Scientist: The target is Protein ApaG from Alteromonadaceae: MDNVDVEVKIDIQVETGYLEQHSVEEEQQYAFYYSIRIENLSDMPLQILRRYWLITDGDGDTKEVEGEGVIGKQPRLGPNQHFEYTSSAVIPTEVGVMQGSYTLSDDQGQLYQAEIPAFRLAKPSALH

The starting nanobody, numbered sequentially along its chain, is: EVQLVESGGGLVQAGGSLRLSCVASGITTSDSILAWYRQPPGNERDWVATIFEDLIRYADSVKGRFTVSRDNAKNTLYLQMNSLEPEDTATYYCWDFERRIWGQGTLVTVSS

Predicted starting complex, target first:
């Protein structure tokens, strides 16, 4: 069964920030939070089952993270419902990029992927 | 539409210098995370340098020989390559980390 005929519409909004108090810069540990709002714009309920992250640091090195759920949960979102969460990442450079996807399931067990567009992790410089 | 266009490649003798350019459109280089990569013949692309605002990081193999800069008025990223060695022979690419866009590349050949 080809599932491309069923349109899954997921809106993903991301905010990030540098966690100076959780960073150990002399040891190349730069910590960032990322806050994600996931909204189901589809006409059917969808459950978030798994996450996948590709994290690229400022030296071009990559790290992959995958697992079940988000923050220990597998939220089920009805039409126009949303879920928000905050998590963190530590990278060895002051700048990097995260990207990834969520795996979602409908009530019939059909799986879908929702792409998370790339977003930056950046330590504020002395911008002033 | 985002585009990155590299130029400035060519044939140069070992010990020589070249300056590569990457002209961007559809993005602003001063607000982008950009990188130079290179692909030696028959090999995978290797990271060369990253620039974001005042932060510039270099691969160990090019430190002290290569310098990244940009000209915001021309929306252009530069790679100044000095003391070139035959091992620097590669196609050089500009990369946008967030948009995941490559340029077409410019070939640099360093002869001994």
């Amino acid at each position: 069964m080809d599932n491309v005929d069923v349109e899954v519409k997921i809106d993903i909004q991301v905010e990030t920030g540098y966690l100076e108090q959780h960073s150990v810069e002399e040891e190349q540990q730069y910590a960032f939070y990322y806050s994600i709002r996931i909204e189901n714009l589809s006409d059917m309920p969808l459950q978030i089952l798994r996450r996948y992250w590709l994290i690229t640091d400022g030296d071009g090195d990559t790290k992959e993270v995958e697992g079940e759920g988000v923050i220990g949960k597998q939220p089920r979102l009805g039409p126009n419902q949303h879920f928000e969460y905050t998590s963190s990442a530590v990278i060895p450079t002051e700048v990097g990029v995260m990207q990834g996807s969520y795996t979602l399931s409908d009530d019939q067990g059909q799986l879908y992927q929702a792409e998370i567009p790339a977003f930056r992790l950046a330590k504020p410089s002395a911008l002033h | 539409e985002v585009q990155l266009v590299e130029s400035g490649g060519g044939l140069v003798q070992a010990g020589g210098s070249l300056r590569l350019s990457c002209v961007a459109s559809g993005i602003t280089t001063s607000d982008s995370i950009l990188a130079w990569y290179r692909q030696p013949p028959g090999n995978e692309r290797d990271w060369v340098a990253t620039i974001f605002e005042d932060l510039i990081r270099y691969a160990d193999s090019v430190k002290g020989r290569f310098t990244v800069s940009r000209d915001n008025a021309k929306n252009t990223l530069y790679l100044q390559m000095n003391s070139l060695e035959p091992e620097d022979t590669a196609t050089y690419y500009c990369w946008d980390f967030e948009r995941r866009i490559w340029g077409q590349g410019t070939l640099v050949t360093v002869s001994s």

Colleague: The structures and outcomes here are computed predictions rather than measurements, so real binding may differ.

Scientist: Does R100K, in the binder's CDR3, improve complementarity with the target?

Colleague: No, predicted binding is about the same. Arginine rests against target Q99 and hydrogen-bonds to it. Lysine keeps the packing but trades the hydrogen bond for a salt bridge with target E115, perhaps an even exchange. The starting design remains the template.

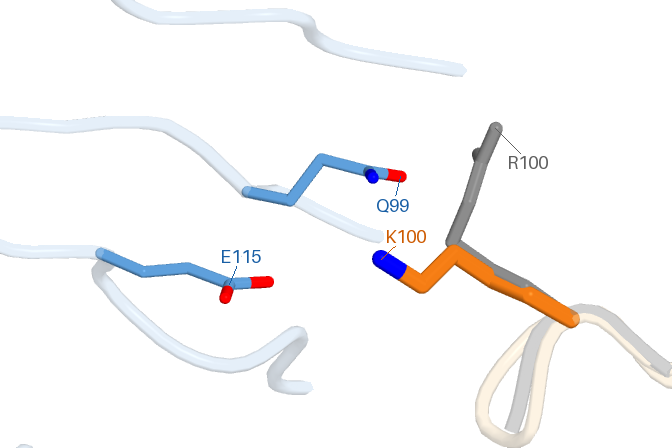
R100K beside target Q99 and E115, with the old side chain gray, the new one orange and target residues blue. Each close-up shows one of several predicted models, with close polar atoms joined by dashes; the discussion ignores those that don't recur across predictions.

Scientist: Does E53D, in CDR2, hurt or help binding?

Colleague: It hurts predicted binding badly. Glutamate hydrogen-bonds to S125 in a target loop, whereas the aspartate variant has no reliable placement on the target. Aspartate keeps the charge with less reach, but the contacts don't explain so large a drop.

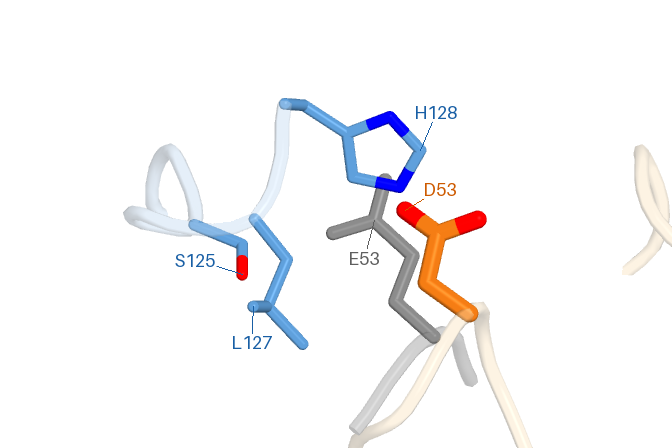
E53D with target S125, L127 and H128.

Scientist: Tell me whether F97R, in CDR3, gains or loses affinity.

Colleague: It is predicted to lose a great deal. Phenylalanine lies against target strand residues T56 and V97, and with arginine no convincing complex forms. This largely nonpolar patch probably offers little compensation for burying a charge.

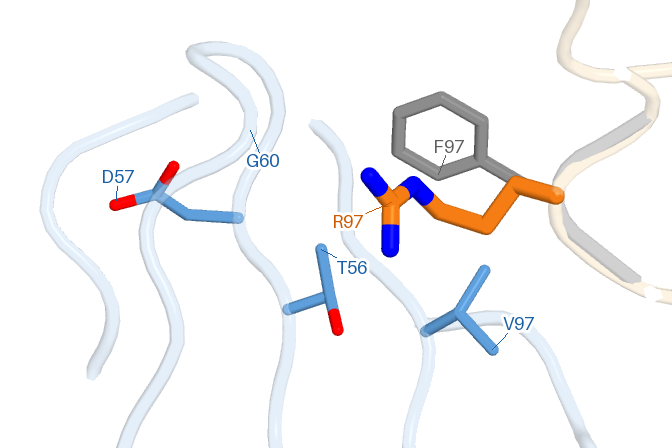
F97R overlaid on the template's pose, with target T56, D57, G60 and V97.

Scientist: If the template acquires F97I instead, which way does binding move?

Colleague: Probably nowhere; the prediction stays flat. Isoleucine also covers target T56 and V97, suggesting that an aromatic ring is dispensable. Binder R57 gains contact with target G58 but loses its salt bridge to target E94, while binder E98 now touches target V97. The template keeps F97.

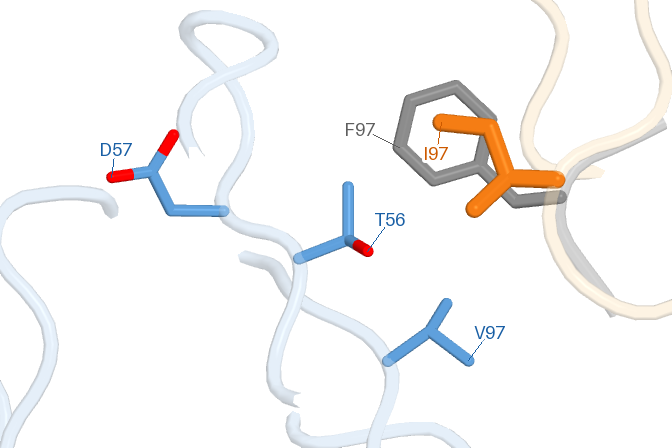
F97I with target T56, D57 and V97.

Scientist: Does L55Y, in CDR2, improve binding?

Colleague: No, it's predicted to be roughly neutral, so leucine stays. Both side chains sit against target E94 and V95. However, binder F52 loses target A122, and binder R57 loses target T93 and the salt bridge to E94. The larger ring may fit at its neighbours' expense.

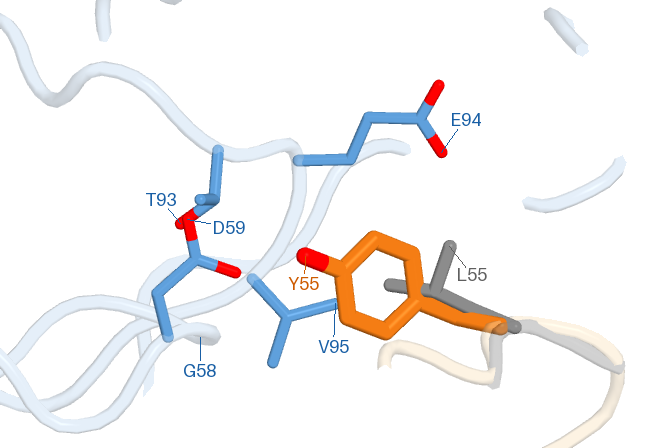
L55Y with target G58, D59, T93, E94 and V95.

Scientist: Would you expect E53Q to destabilise the complex?

Colleague: No, modelled stability stays about the same, and the change isn't kept. Glutamine has glutamate's length without its charge, and it makes no lasting target contact. The hydrogen bond to target S125 therefore looks dispensable, and losing it is unlikely to explain E53D.

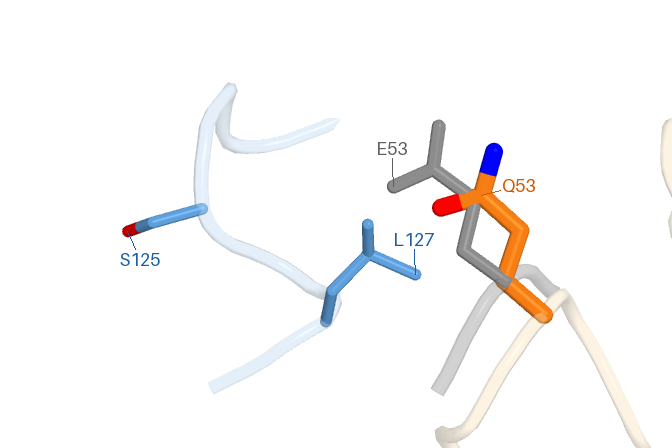
E53Q with target S125 and L127.

Scientist: Does F97W improve the fit at the interface?

Colleague: No, predicted binding worsens sharply. Where phenylalanine fits against target T56 and V97, tryptophan leaves the binder without a dependable position. Since isoleucine is tolerated, the double ring may simply be too bulky.

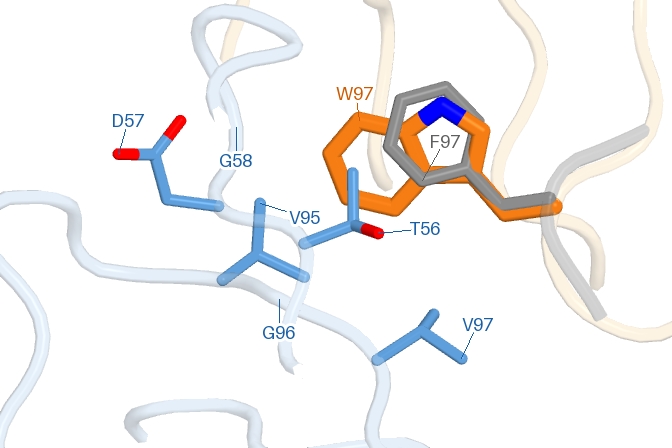
F97W overlaid on the template's pose, with target T56 to G58 and V95 to V97.

Scientist: Say whether E98L, in CDR3, hurts or helps.

Colleague: It hurts severely in the prediction. Glutamate lies along target R120 and forms a salt bridge with it, and the leucine variant has no clear binding mode. Leucine offers a nonpolar surface but cannot pair with arginine's charge, which is probably what matters here.

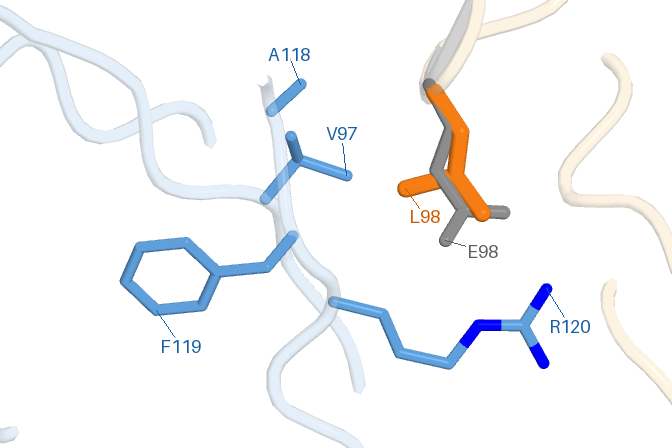
E98L overlaid on the template's pose, with target V97, A118, F119 and R120.

Scientist: Does the L55I variant gain or lose affinity?

Colleague: It gains predicted affinity and becomes the template. Isoleucine touches target E94 and V95 as leucine does. Binder R57 adds contact with target G58, while binder R100 loses its hydrogen bond to target Q99. Branching closer to the backbone may seat CDR2 better, though the contacts don't settle the reason.

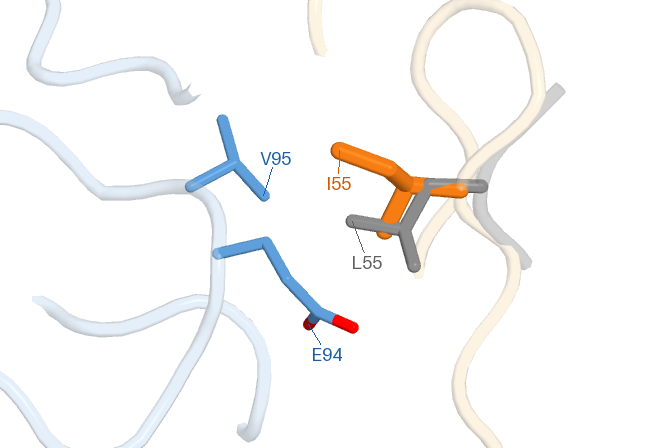
L55I with target E94 and V95.

Scientist: Suppose this template acquires R100N. Where does binding go?

Colleague: Downward, by the prediction, so arginine stays. It still leans on target Q99, whereas asparagine makes no persistent target contact. A new contact between binder W95 and target T56 apparently doesn't compensate. Given that lysine is tolerated, length, positive charge or both seem useful here.

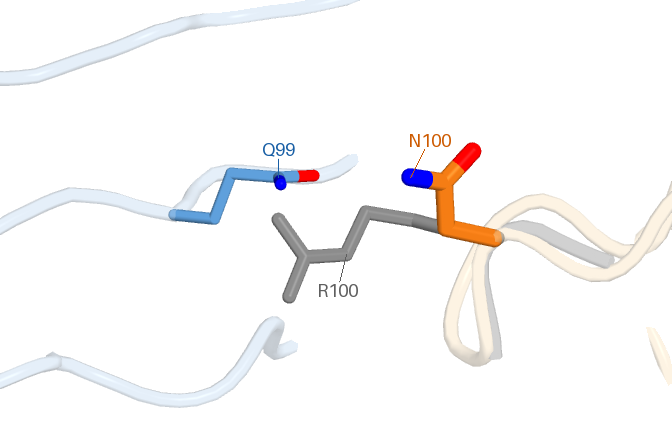
R100N with target Q99.

Scientist: Does F97M improve binding to the target?

Colleague: Yes, predicted binding improves, and the template now carries L55I+F97M. Methionine keeps the contacts with target T56 and V97 and adds G96. Elsewhere, binder T50 packs against target G58, binder W95 meets target T56, and binder R100 regains its hydrogen bond to target Q99. A flexible nonpolar chain may follow the strand surface more closely than a rigid ring, letting its neighbours approach.

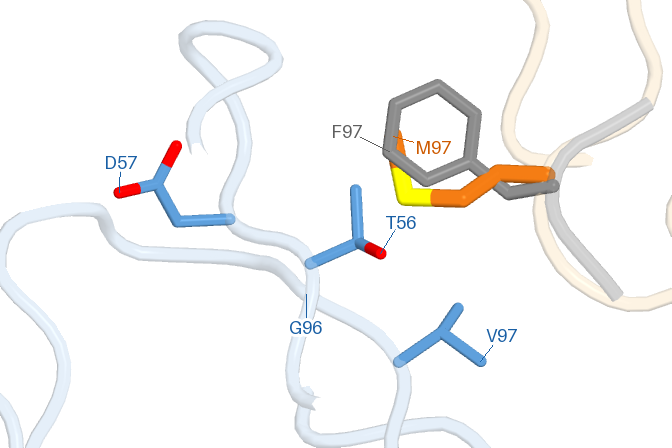
F97M with target T56, D57, G96 and V97.

Scientist: Would T28D, in CDR1, destabilise the complex?

Colleague: No, stability is expected to stay much the same. Neither threonine nor aspartate holds a contact with the target, so the added charge presumably has no partner there. The template keeps T28.

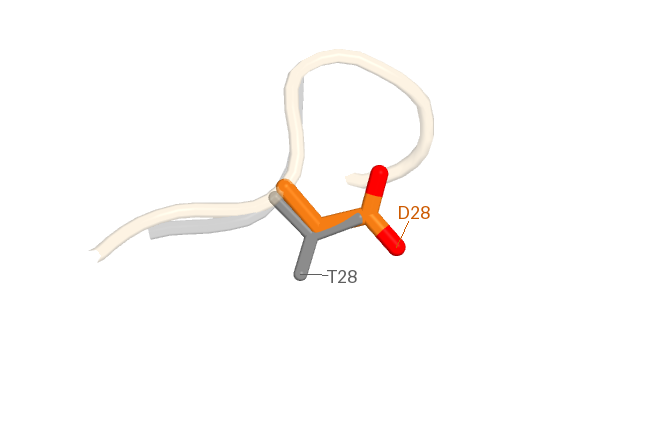
T28D, with no target residue near enough to be drawn.

Scientist: Does I55Y improve complementarity?

Colleague: No, computed binding is far worse. In this template isoleucine touches target E94, and with tyrosine the binder finds no trustworthy placement. Yet tyrosine is tolerated in L55Y, which differs from this variant only in having F97. The comparison is now with a better template, and the fit around M97 may also leave less room for a ring at 55, though the contacts don't establish that.

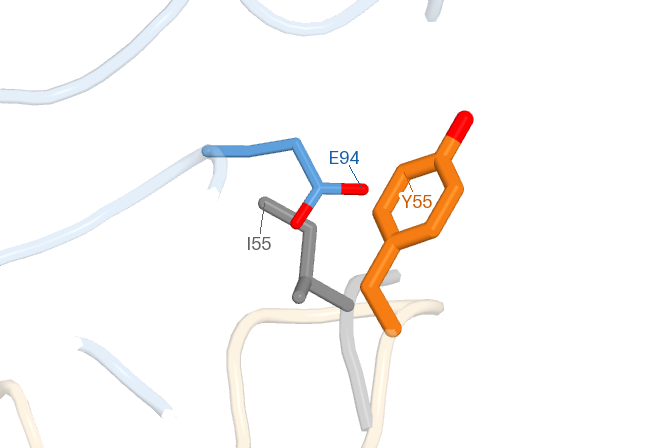
I55Y overlaid on the template's pose, with target E94.

Scientist: Does M97G help or hurt?

Colleague: It is predicted to hurt greatly. Glycine removes the side chain that covers target T56, G96 and V97, and the binder's position becomes uncertain. It probably leaves a gap, and may also loosen CDR3.

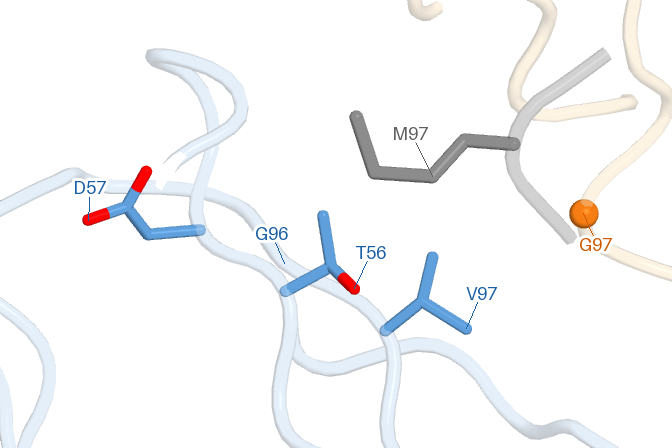
M97G with target T56, D57, G96 and V97.

Scientist: Tell me whether I33V, in CDR1, gains or loses affinity.

Colleague: Neither; predicted affinity is essentially unchanged. Isoleucine touches target V95, and valine touches both V95 and R120. Either branched nonpolar side chain seems adequate, and I33 stays.

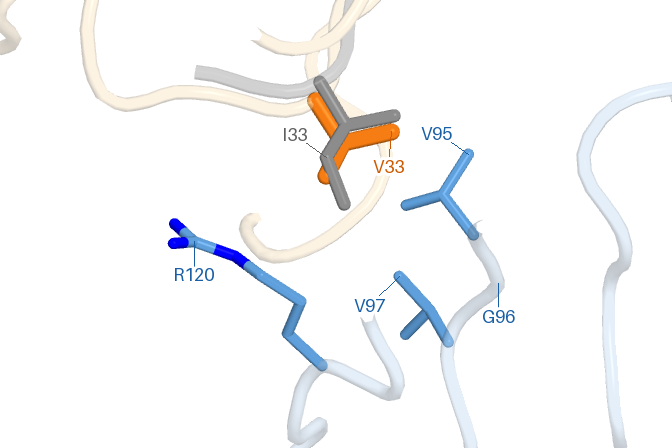
I33V with target V95, G96, V97 and R120.

Scientist: If the template takes on R57I, in CDR2, which way does binding move?

Colleague: Steeply downward, in the prediction. Arginine lies against target loop residues G58, D59 and T93, and forms salt bridges with D59 and E94. The isoleucine variant gives no credible complex, probably because it lacks both the reach and the charge to engage those acidic loops.

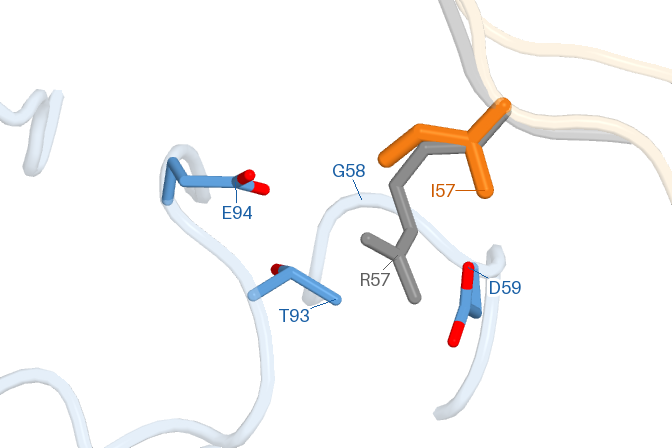
R57I overlaid on the template's pose, with target G58, D59, T93 and E94.

Scientist: Which design comes out best overall?

Colleague: L55I+F97M, which is predicted to be far better than the start, with moderate confidence in its modelled interface. Its sequence is: EVQLVESGGGLVQAGGSLRLSCVASGITTSDSILAWYRQPPGNERDWVATIFEDIIRYADSVKGRFTVSRDNAKNTLYLQMNSLEPEDTATYYCWDMERRIWGQGTLVTVSS

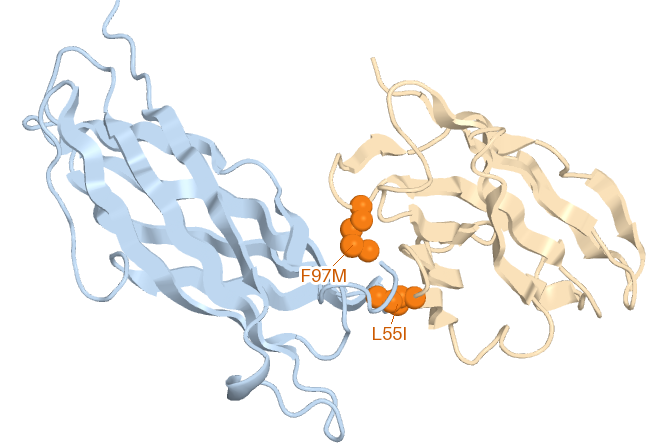
The whole final complex, with the target pale blue, the binder pale orange and the side chains changed by L55I+F97M as orange spheres.

Scientist: What does this target want from a binder?

Colleague: The predictions favor well-fitted nonpolar contacts flanked by charge pairs. At binder position 97, methionine suits target T56, G96 and V97 best among the residues tried, with phenylalanine and isoleucine acceptable. At 55, isoleucine is preferred beside target E94, and at 33 either isoleucine or valine serves against target V95.

They also favor keeping binder R57 for target D59 and E94, binder E98 for target R120, and a long, positive side chain at 100 near target Q99. Binder D31, W47, T50, F52 and W95 make contacts too, but no variant tests them.

The changes to avoid, by these predictions, are arginine, tryptophan or glycine at 97, nonpolar replacements for the charges at 57 and 98, asparagine at 100, aspartate at 53, and tyrosine at 55 alongside M97.